Mutating a nanobody against Bacillus subtilis YqhY

An aspartate sits in a loop just past a helix of YqhY, an uncharacterized protein from Bacillus subtilis, and all three binding loops (CDRs) of the starting nanobody gathered on or around it. Every structure and binding outcome described here was computed, not measured.

The target sequence: MKDNSLLKMDHEDTHLGKVEIAPEVIEVIAGIAASEVDGVAEMRGNFATGVVERFGKVNHGKGVKVDLADDGITIDVYCVVTFGVSIPKVAASVQENIRQTLLNMTSLSINEINIHIVGIQFDTKAQEVQIDEEM

The starting nanobody: EVQLVESGGGLVQPGGSLRLSCAASGFPVSHYNMGWFRQAPGQEREFVALIRLANDSTDYSDSAKGRFTISRDNAKNTVYLQMNSLKPEDTGVYFCAATIGKRGLREPSGYTYWGQGTQVTVSS

This is the structural model for those sequences.
Amino acid sequence: MKDNSLLKMDHEDTHLGKVEIAPEVIEVIAGIAASEVDGVAEMRGNFATGVVERFGKVNHGKGVKVDLADDGITIDVYCVVTFGVSIPKVAASVQENIRQTLLNMTSLSINEINIHIVGIQFDTKAQEVQIDEEM
Amino acid sequence: EVQLVESGGGLVQPGGSLRLSCAASGFPVSHYNMGWFRQAPGQEREFVALIRLANDSTDYSDSAKGRFTISRDNAKNTVYLQMNSLKPEDTGVYFCAATIGKRGLREPSGYTYWGQGTQVTVSS
């Protein structure tokens, strides 16, 4: 790994030095933004995320992969959606919310945001209690 | 800039109908949870109806069920509230609201953007 591990930011000129952001901060911000969107049930990491869930601690960057390239930042998001949702609409809303949140918080220009729907979760609160007629 | 503009309010007799419109600019209504709230004189803002971005499912307050219908027209970027069988108790200022979030959709605090409201008066 020869690229730097921090993203250089444009910031208001304070004459005090530079401001840099670790890629893990971008992962956390994107993960929170994705999880807040209606229709997203949870974030789910792929098998090779490189992020190890720590014992007893929630990983807020779970399900987000940030790739630093010379020409920009690529974000891959892996999420589970609620059964019955319109996947195209939810995916578009996730992209929009991530892009807007990162722009507002960091002013970073994101090259692309890829949404991977990797599962479906049933909404158990919508289930009716069924009486088993067999007995 | 994000704006929500309600229209279609007015004076109507009991049993009458009105259709409220909420025209949005600055964002697509298809990508947001959209809701209607109302505020009667001397009361707090209360939930009336919502339509969810994720699956277009709708939800109504007990007082609105069976009489009101929320819908949206993505081509016109507009949300509607069709109000039938109106009662004096429906009198108030009706507000359109929008949020991308999934929590508190039946509460005013769950919504990010608000219109300025349109007056509905039901009286003989």
């Amino acid at each position: 790994m020869k690229d730097n591990s921090l993203l250089k930011m444009d910031h208001e000129d304070t004459h005090l030095g530079k401001v840099e952001i670790a890629p893990e901060v971008i992962e956390v911000i994107a993960g929170i933004a994705a999880s807040e969107v209606d229709g997203v049930a949870e974030m789910r990491g792929n098998f090779a995320t490189g992020v190890v869930e720590r014992f007893g601690k929630v990983n807020h960057g779970k399900g987000v992969k940030v790739d630093l390239a010379d020409d920009g930042i690529t974000i891959d998001v892996y999420c589970v959606v609620t059964f019955g949702v319109s996947i195209p609409k939810v995916a578009a809303s996730v992209q929009e919310n991530i892009r807007q949140t990162l722009l507002n918080m960091t002013s970073l220009s994101i090259n692309e945001i890829n949404i991977h729907i990797v599962g479906i979760q049933f909404d158990t609160k919508a289930q009716e209690v069924q009486i088993d007629e067999e007995m | 800039e994000v704006q929500l503009v309600e229209s279609g309010g007015g004076l109507v007799q009991p049993g009458g109908s009105l259709r409220l419109s909420c025209a949005a600019s600055g964002f697509p209504v298809s990508h947001y949870n959209m809701g209607w709230f109302r505020q009667a004189p001397g009361q707090e803002r209360e939930f009336v109806a919502l339509i969810r971005l994720a699956n277009d499912s709708t939800d109504y307050s007990d007082s609105a069920k069976g009489r009101f219908t929320i819908s949206r027209d993505n081509a016109k970027n507009t949300v509607y509230l069709q109000m039938n069988s109106l009662k004096p108790e429906d009198t108030g200022v009706y507000f359109c609201a929008a949020t991308i979030g999934k929590r508190g959709l039946r509460e005013p605090s769950g919504y990010t953007y608000w219109g300025q409201g349109t007056q509905v008066t039901v009286s003989s």

Residues are numbered sequentially along each chain, not by an antibody scheme. The aspartate, target Asp38, formed a salt bridge with binder Arg52 and touched binder Asn33, Leu53, Ala54, Ile100 and Lys102. Beside it lay a target helix carrying Lys89, Ser93, Glu96, Asn97 and Gln100. Each mutant was made from the best nanobody so far, called the template.

The first mutant was Ile100Leu, in CDR3. The isoleucine lay against target Ser93 and Asn97, and its backbone hydrogen-bonded to that of Asp38. When the mutation was introduced, predicted binding was essentially unchanged, and the template stayed. Leucine kept those contacts and reached target Glu96, while binder Tyr32 bonded to target Glu96 and Gln100. The loss of a backbone bond between binder Ala54 and target Ser86 may have offset these gains.

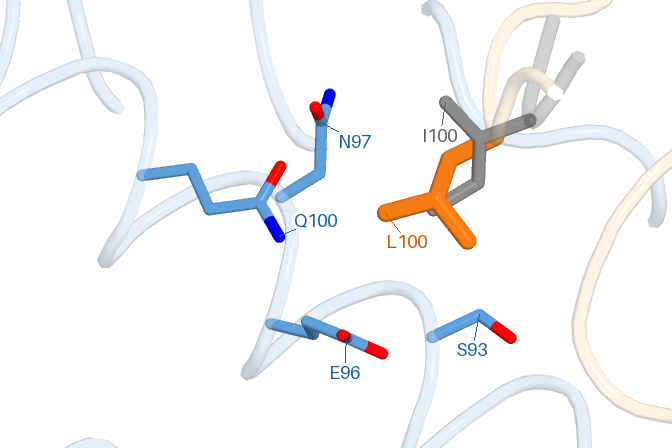
Ile100Leu is shown with the old side chain gray, the new one orange, and target Ser93, Glu96, Asn97 and Gln100 blue. Each close-up shows one of several predicted models, with close polar atoms joined by dashes; the discussion ignores those that don't recur across predictions.

Ile100Lys put a positive charge in place of the same helix-facing isoleucine. Following this mutation, the target was predicted to be bound about as well as by the template, which was retained. Lysine made a salt bridge with target Glu96 and a hydrogen bond to Ser93. Such exposed polar pairs may only repay the cost of shedding water.

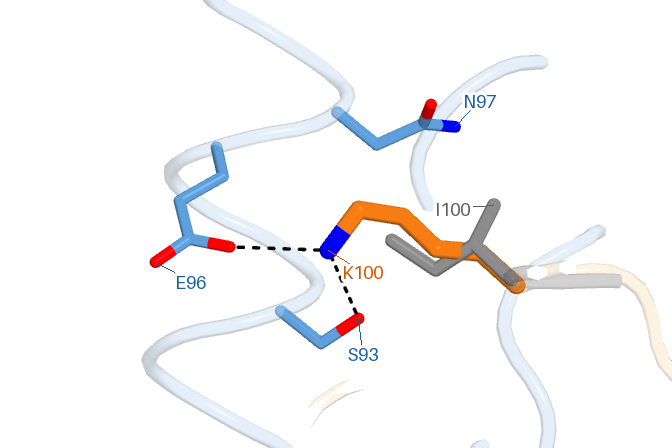
Ile100Lys is shown with target Ser93, Glu96 and Asn97.

Tyr32Lys+Lys102His changed a CDR1 tyrosine that grazed target Glu96 and a CDR3 lysine that bonded to the backbone of target Ser35, Glu36 and Val40. On this prediction, the pair would make binding weaker, and it was dropped. The nanobody could no longer be placed reliably. Histidine may have lacked lysine's reach, but neither mutation was tested alone.

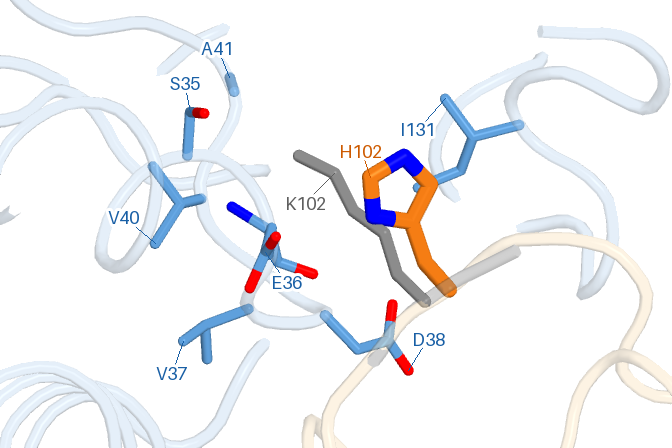
Lys102His is shown with target Ser35, Glu36, Val37, Asp38, Val40, Ala41 and Ile131.

Asn55Asp+Ile100Leu combined the earlier leucine with a change in CDR2, where the asparagine brushed target Gly84 and Val85. When both were introduced, predicted binding improved, and this mutant became the template. Asp55 had no lasting target contact, Leu100 again reached target Glu96, and binder Tyr32 bonded to target Gln100. Binder Leu53 also gained contacts with target Lys89 and Ser93. Since leucine alone had been neutral, Asp55 or the combination probably mattered, perhaps by settling CDR2.

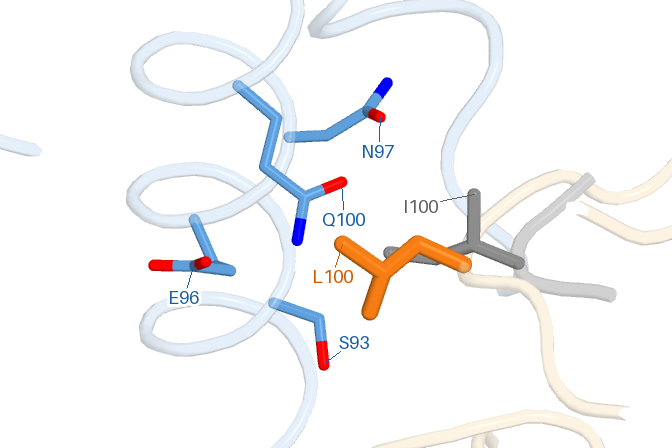
Ile100Leu is shown with target Ser93, Glu96, Asn97 and Gln100.

Asn33Thr altered a CDR1 residue that rested against target Asp38. Following this mutation, the target was predicted to be bound better, and threonine was carried forward. It hardly touched Asp38, but the backbone of binder Ala54 gained a hydrogen bond to that aspartate. The shorter side chain may have let CDR2 fit more closely in this template.

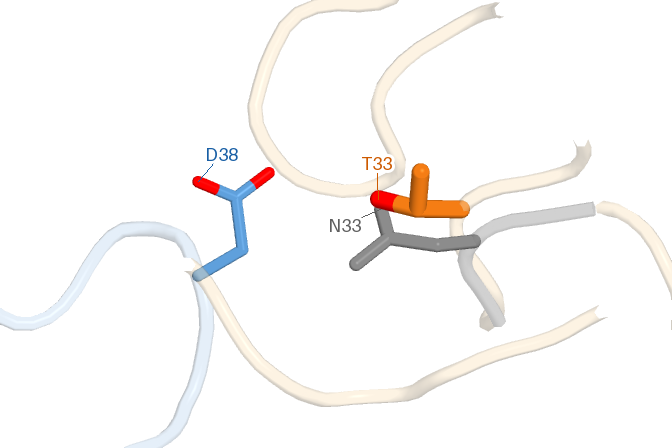
Asn33Thr is shown with target Asp38.

Leu100Val+Gly110Ala changed the leucine lying across target Ser93, Glu96 and Asn97, plus a CDR3 glycine with no stable target contact. On this prediction, the pair would weaken binding, so the template stood. Of those helix residues, valine reached only Asn97, and binder Lys102 lost contacts with target Glu36 and Val37. Valine may have been too short, although alanine could also have distorted the loop.

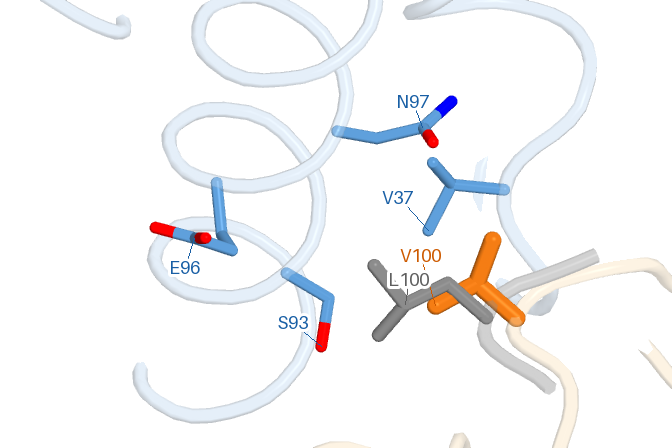
Leu100Val is shown with target Val37, Ser93, Glu96 and Asn97.

Ser109Gly removed a CDR3 side chain that had no persistent partner on the target. When it was introduced, computed binding stayed much the same, and it was not kept. Glycine also found no partner, which probably explains the indifference. A new contact between binder Arg52 and target Met135 brought no evident benefit.

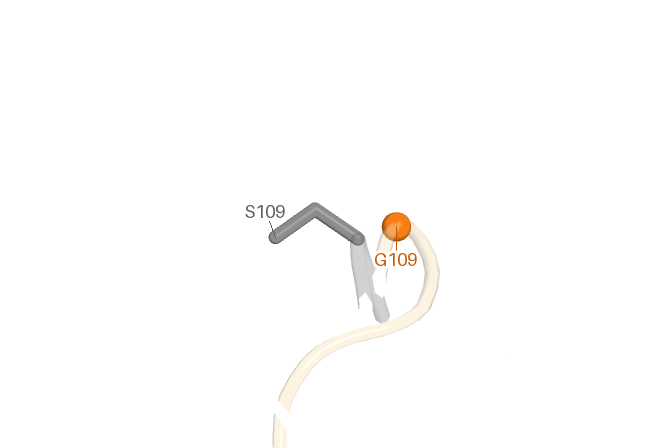
Ser109Gly is shown with no target residue near enough to draw.

Arg103Tyr replaced another CDR3 residue that lacked a steady hold on the target. Following this mutation, the target was expected to be bound better, and the mutant became the template. Tyrosine lay against target Glu36. Its rigid ring probably offered a packing surface that the flexible arginine had not, even though arginine's charge looked suited to a glutamate.

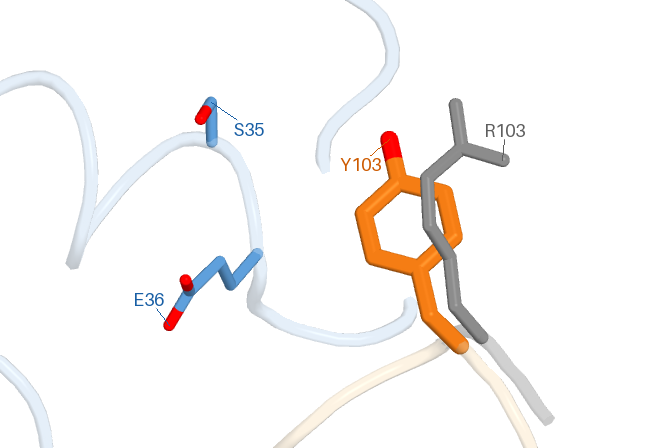
Arg103Tyr is shown with target Ser35 and Glu36.

Gly101Lys added a long side chain where CDR3 skimmed target Glu36, Val37 and Asp38. On this prediction, it would make binding weaker, and glycine stayed. Lysine only grazed Glu36 and Asp38, while binder Tyr32 and Tyr113 lost their hydrogen bonds to target Gln100. Glycine may have allowed a loop shape that kept those tyrosines in place.

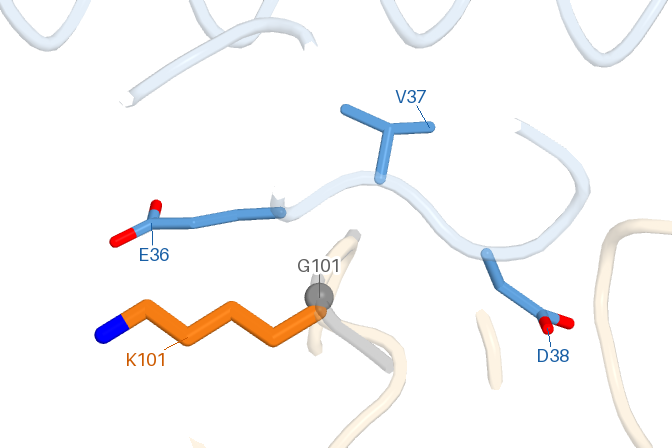
Gly101Lys is shown with target Glu36, Val37 and Asp38.

Thr33Asn restored the original residue where threonine lightly touched target Asp38. When it was introduced, predicted binding was essentially unchanged, so threonine remained. Asparagine again leaned on Asp38, binder Ser30 bonded to target Lys89, and binder Leu50 and Arg52 met target Met135. Threonine's earlier advantage may therefore have depended on the surrounding sequence.

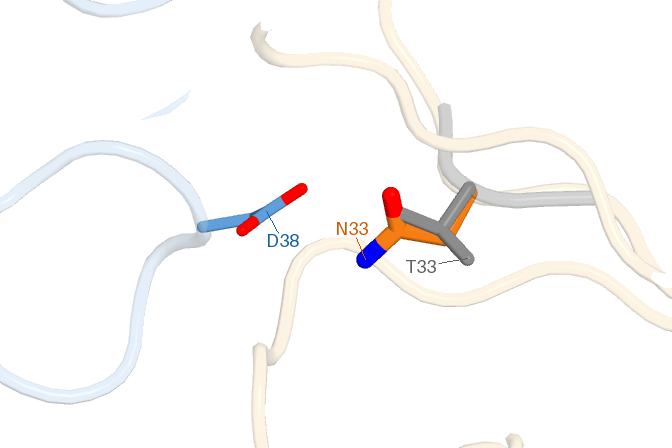
Thr33Asn is shown with target Asp38.

Leu53Gln put a polar side chain in CDR2, where leucine nestled among target Asp38, Val90 and Ser93. Following this mutation, the target was predicted to be bound far worse than by the template. Glutamine hydrogen-bonded to Ser93 and the Asp38 backbone but lost target Val90 and Lys89, and binder Ala54 lost its bond to Asp38. New hydrogen bonds apparently could not replace a snug hydrophobic fit.

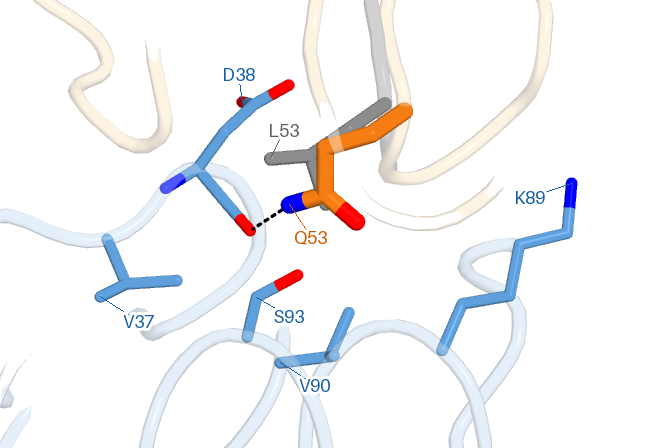
Leu53Gln is shown with target Val37, Asp38, Lys89, Val90 and Ser93.

Ser30Tyr enlarged a CDR1 residue that only just reached target Lys89. On this prediction, it would weaken binding, and it was set aside. Tyrosine packed against Lys89 and bonded to it through the backbone, while binder Arg52 gained salt bridges with target Glu128 and Asp132. Binder Tyr32 lost its bond to target Gln100, but the contacts did not clearly explain the outcome.

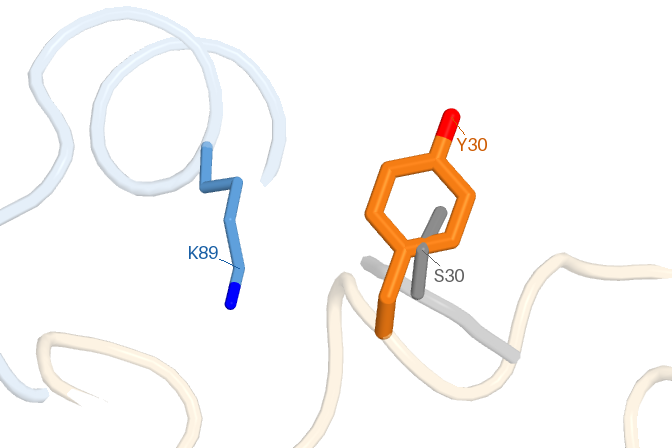
Ser30Tyr is shown with target Lys89.

Thr33Tyr+Tyr103His changed the threonine beside target Asp38 and the tyrosine lying on target Glu36. When both were introduced, predicted binding was greatly weakened. No trustworthy arrangement of the complex emerged. A bulky ring at binder position 33 might have crowded Asp38, or histidine might have packed less well, but the effects could not be separated.

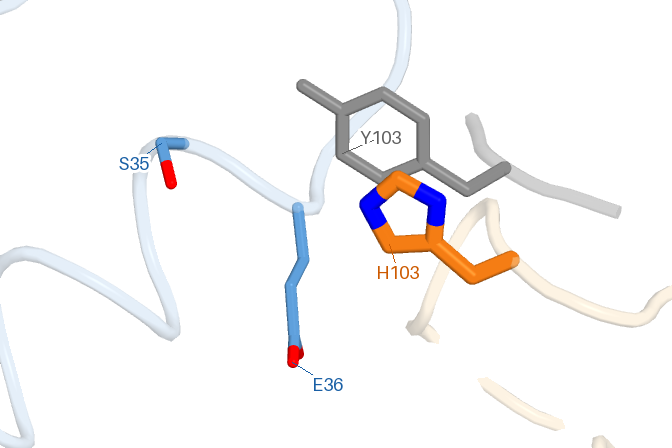
Tyr103His is shown with target Ser35 and Glu36.

Tyr32Gln+Leu53Ser replaced the tyrosine bonded to target Gln100 and the leucine set against target Asp38, Val90 and Ser93. Following these mutations, the target was expected to be bound far worse than by the template. The modelled complex was too uncertain to read contacts from. Lost hydrophobic packing would agree with Leu53Gln, though Tyr32Gln may have contributed.

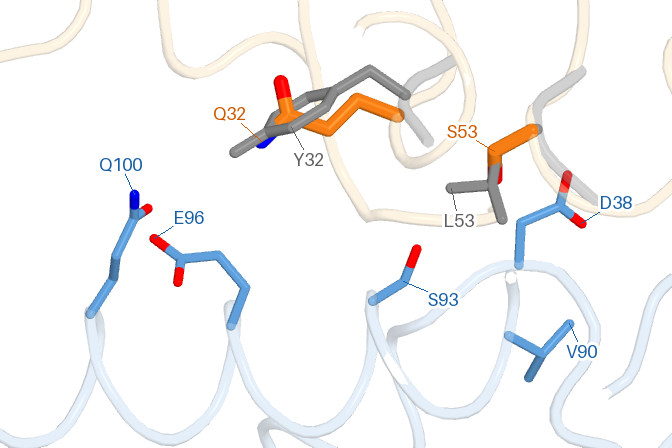
Leu53Ser and Tyr32Gln are shown with target Asp38, Val90, Ser93, Glu96 and Gln100.

Ala54Ser+Tyr103Asp changed the CDR2 alanine touching target Asp38, Val85 and Ser86, plus the tyrosine on target Glu36. On this prediction, the pair would make binding far weaker, and the template stood. Serine kept alanine's contacts and added a hydrogen bond to Asp38, whereas Asp103 held no stable contact. Binder Arg52 lost its salt bridge to target Asp38, and binder Tyr113 its bond to target Gln100. Repulsion between Asp103 and target Glu36 was a plausible cause, but serine could not be ruled out.

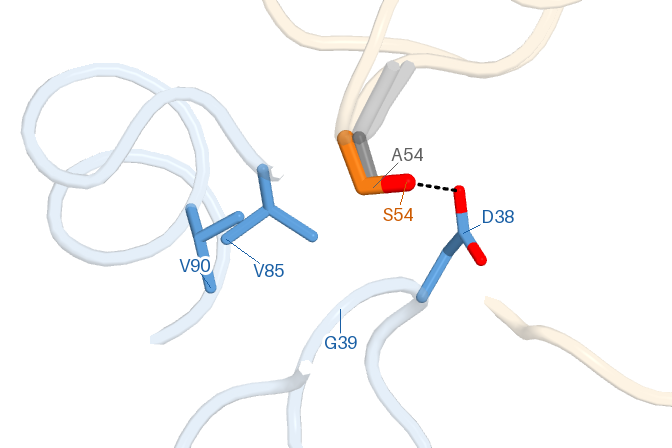
Ala54Ser is shown with target Asp38, Gly39, Val85 and Val90.

The best design overall carried Asn33Thr+Asn55Asp+Ile100Leu+Arg103Tyr. It was predicted to bind far better than the starting nanobody, with moderate confidence in the modelled interface.

Its sequence: EVQLVESGGGLVQPGGSLRLSCAASGFPVSHYTMGWFRQAPGQEREFVALIRLADDSTDYSDSAKGRFTISRDNAKNTVYLQMNSLKPEDTGVYFCAATLGKYGLREPSGYTYWGQGTQVTVSS

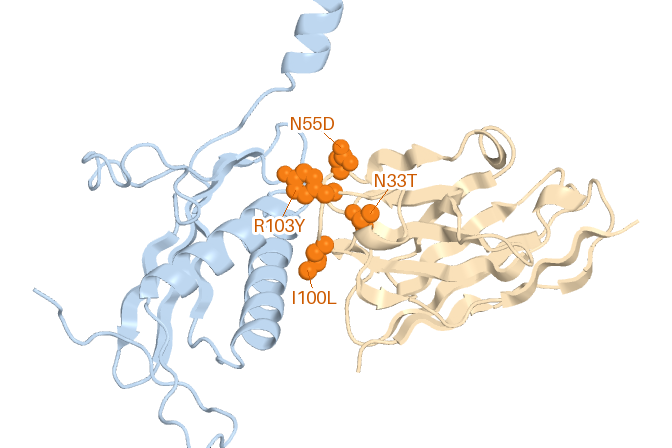
The whole final complex is shown with the target pale blue, the binder pale orange, and side chains that differ from the start as orange spheres.

The predictions favored a binder that surrounded target Asp38, with Arg52 supplying the opposite charge, a small Ala54 and residue 100 offering backbone hydrogen bonds, and a long Lys102 reaching the nearby target backbone. Hydrophobic leucine at binder position 53 was the clearest preference, alongside glycine at 101 and tyrosine at 103. Binder position 100 accepted leucine, isoleucine or lysine, position 33 accepted threonine or asparagine, and Asp55 helped in the company of Leu100. Along the target helix, binder Asp56 paired with Lys89, and binder Tyr32 and Tyr113 bonded to Gln100.

The predictions disfavored a polar residue at binder position 53, lysine at 101 and tyrosine at 30. Less certainly, because they came in pairs, they also disfavored tyrosine at 33, valine at 100, histidine at 102 and aspartate at 103. Overall, they favored preserving the close fit around target Asp38 over adding hydrogen bonds or salt bridges for their own sake.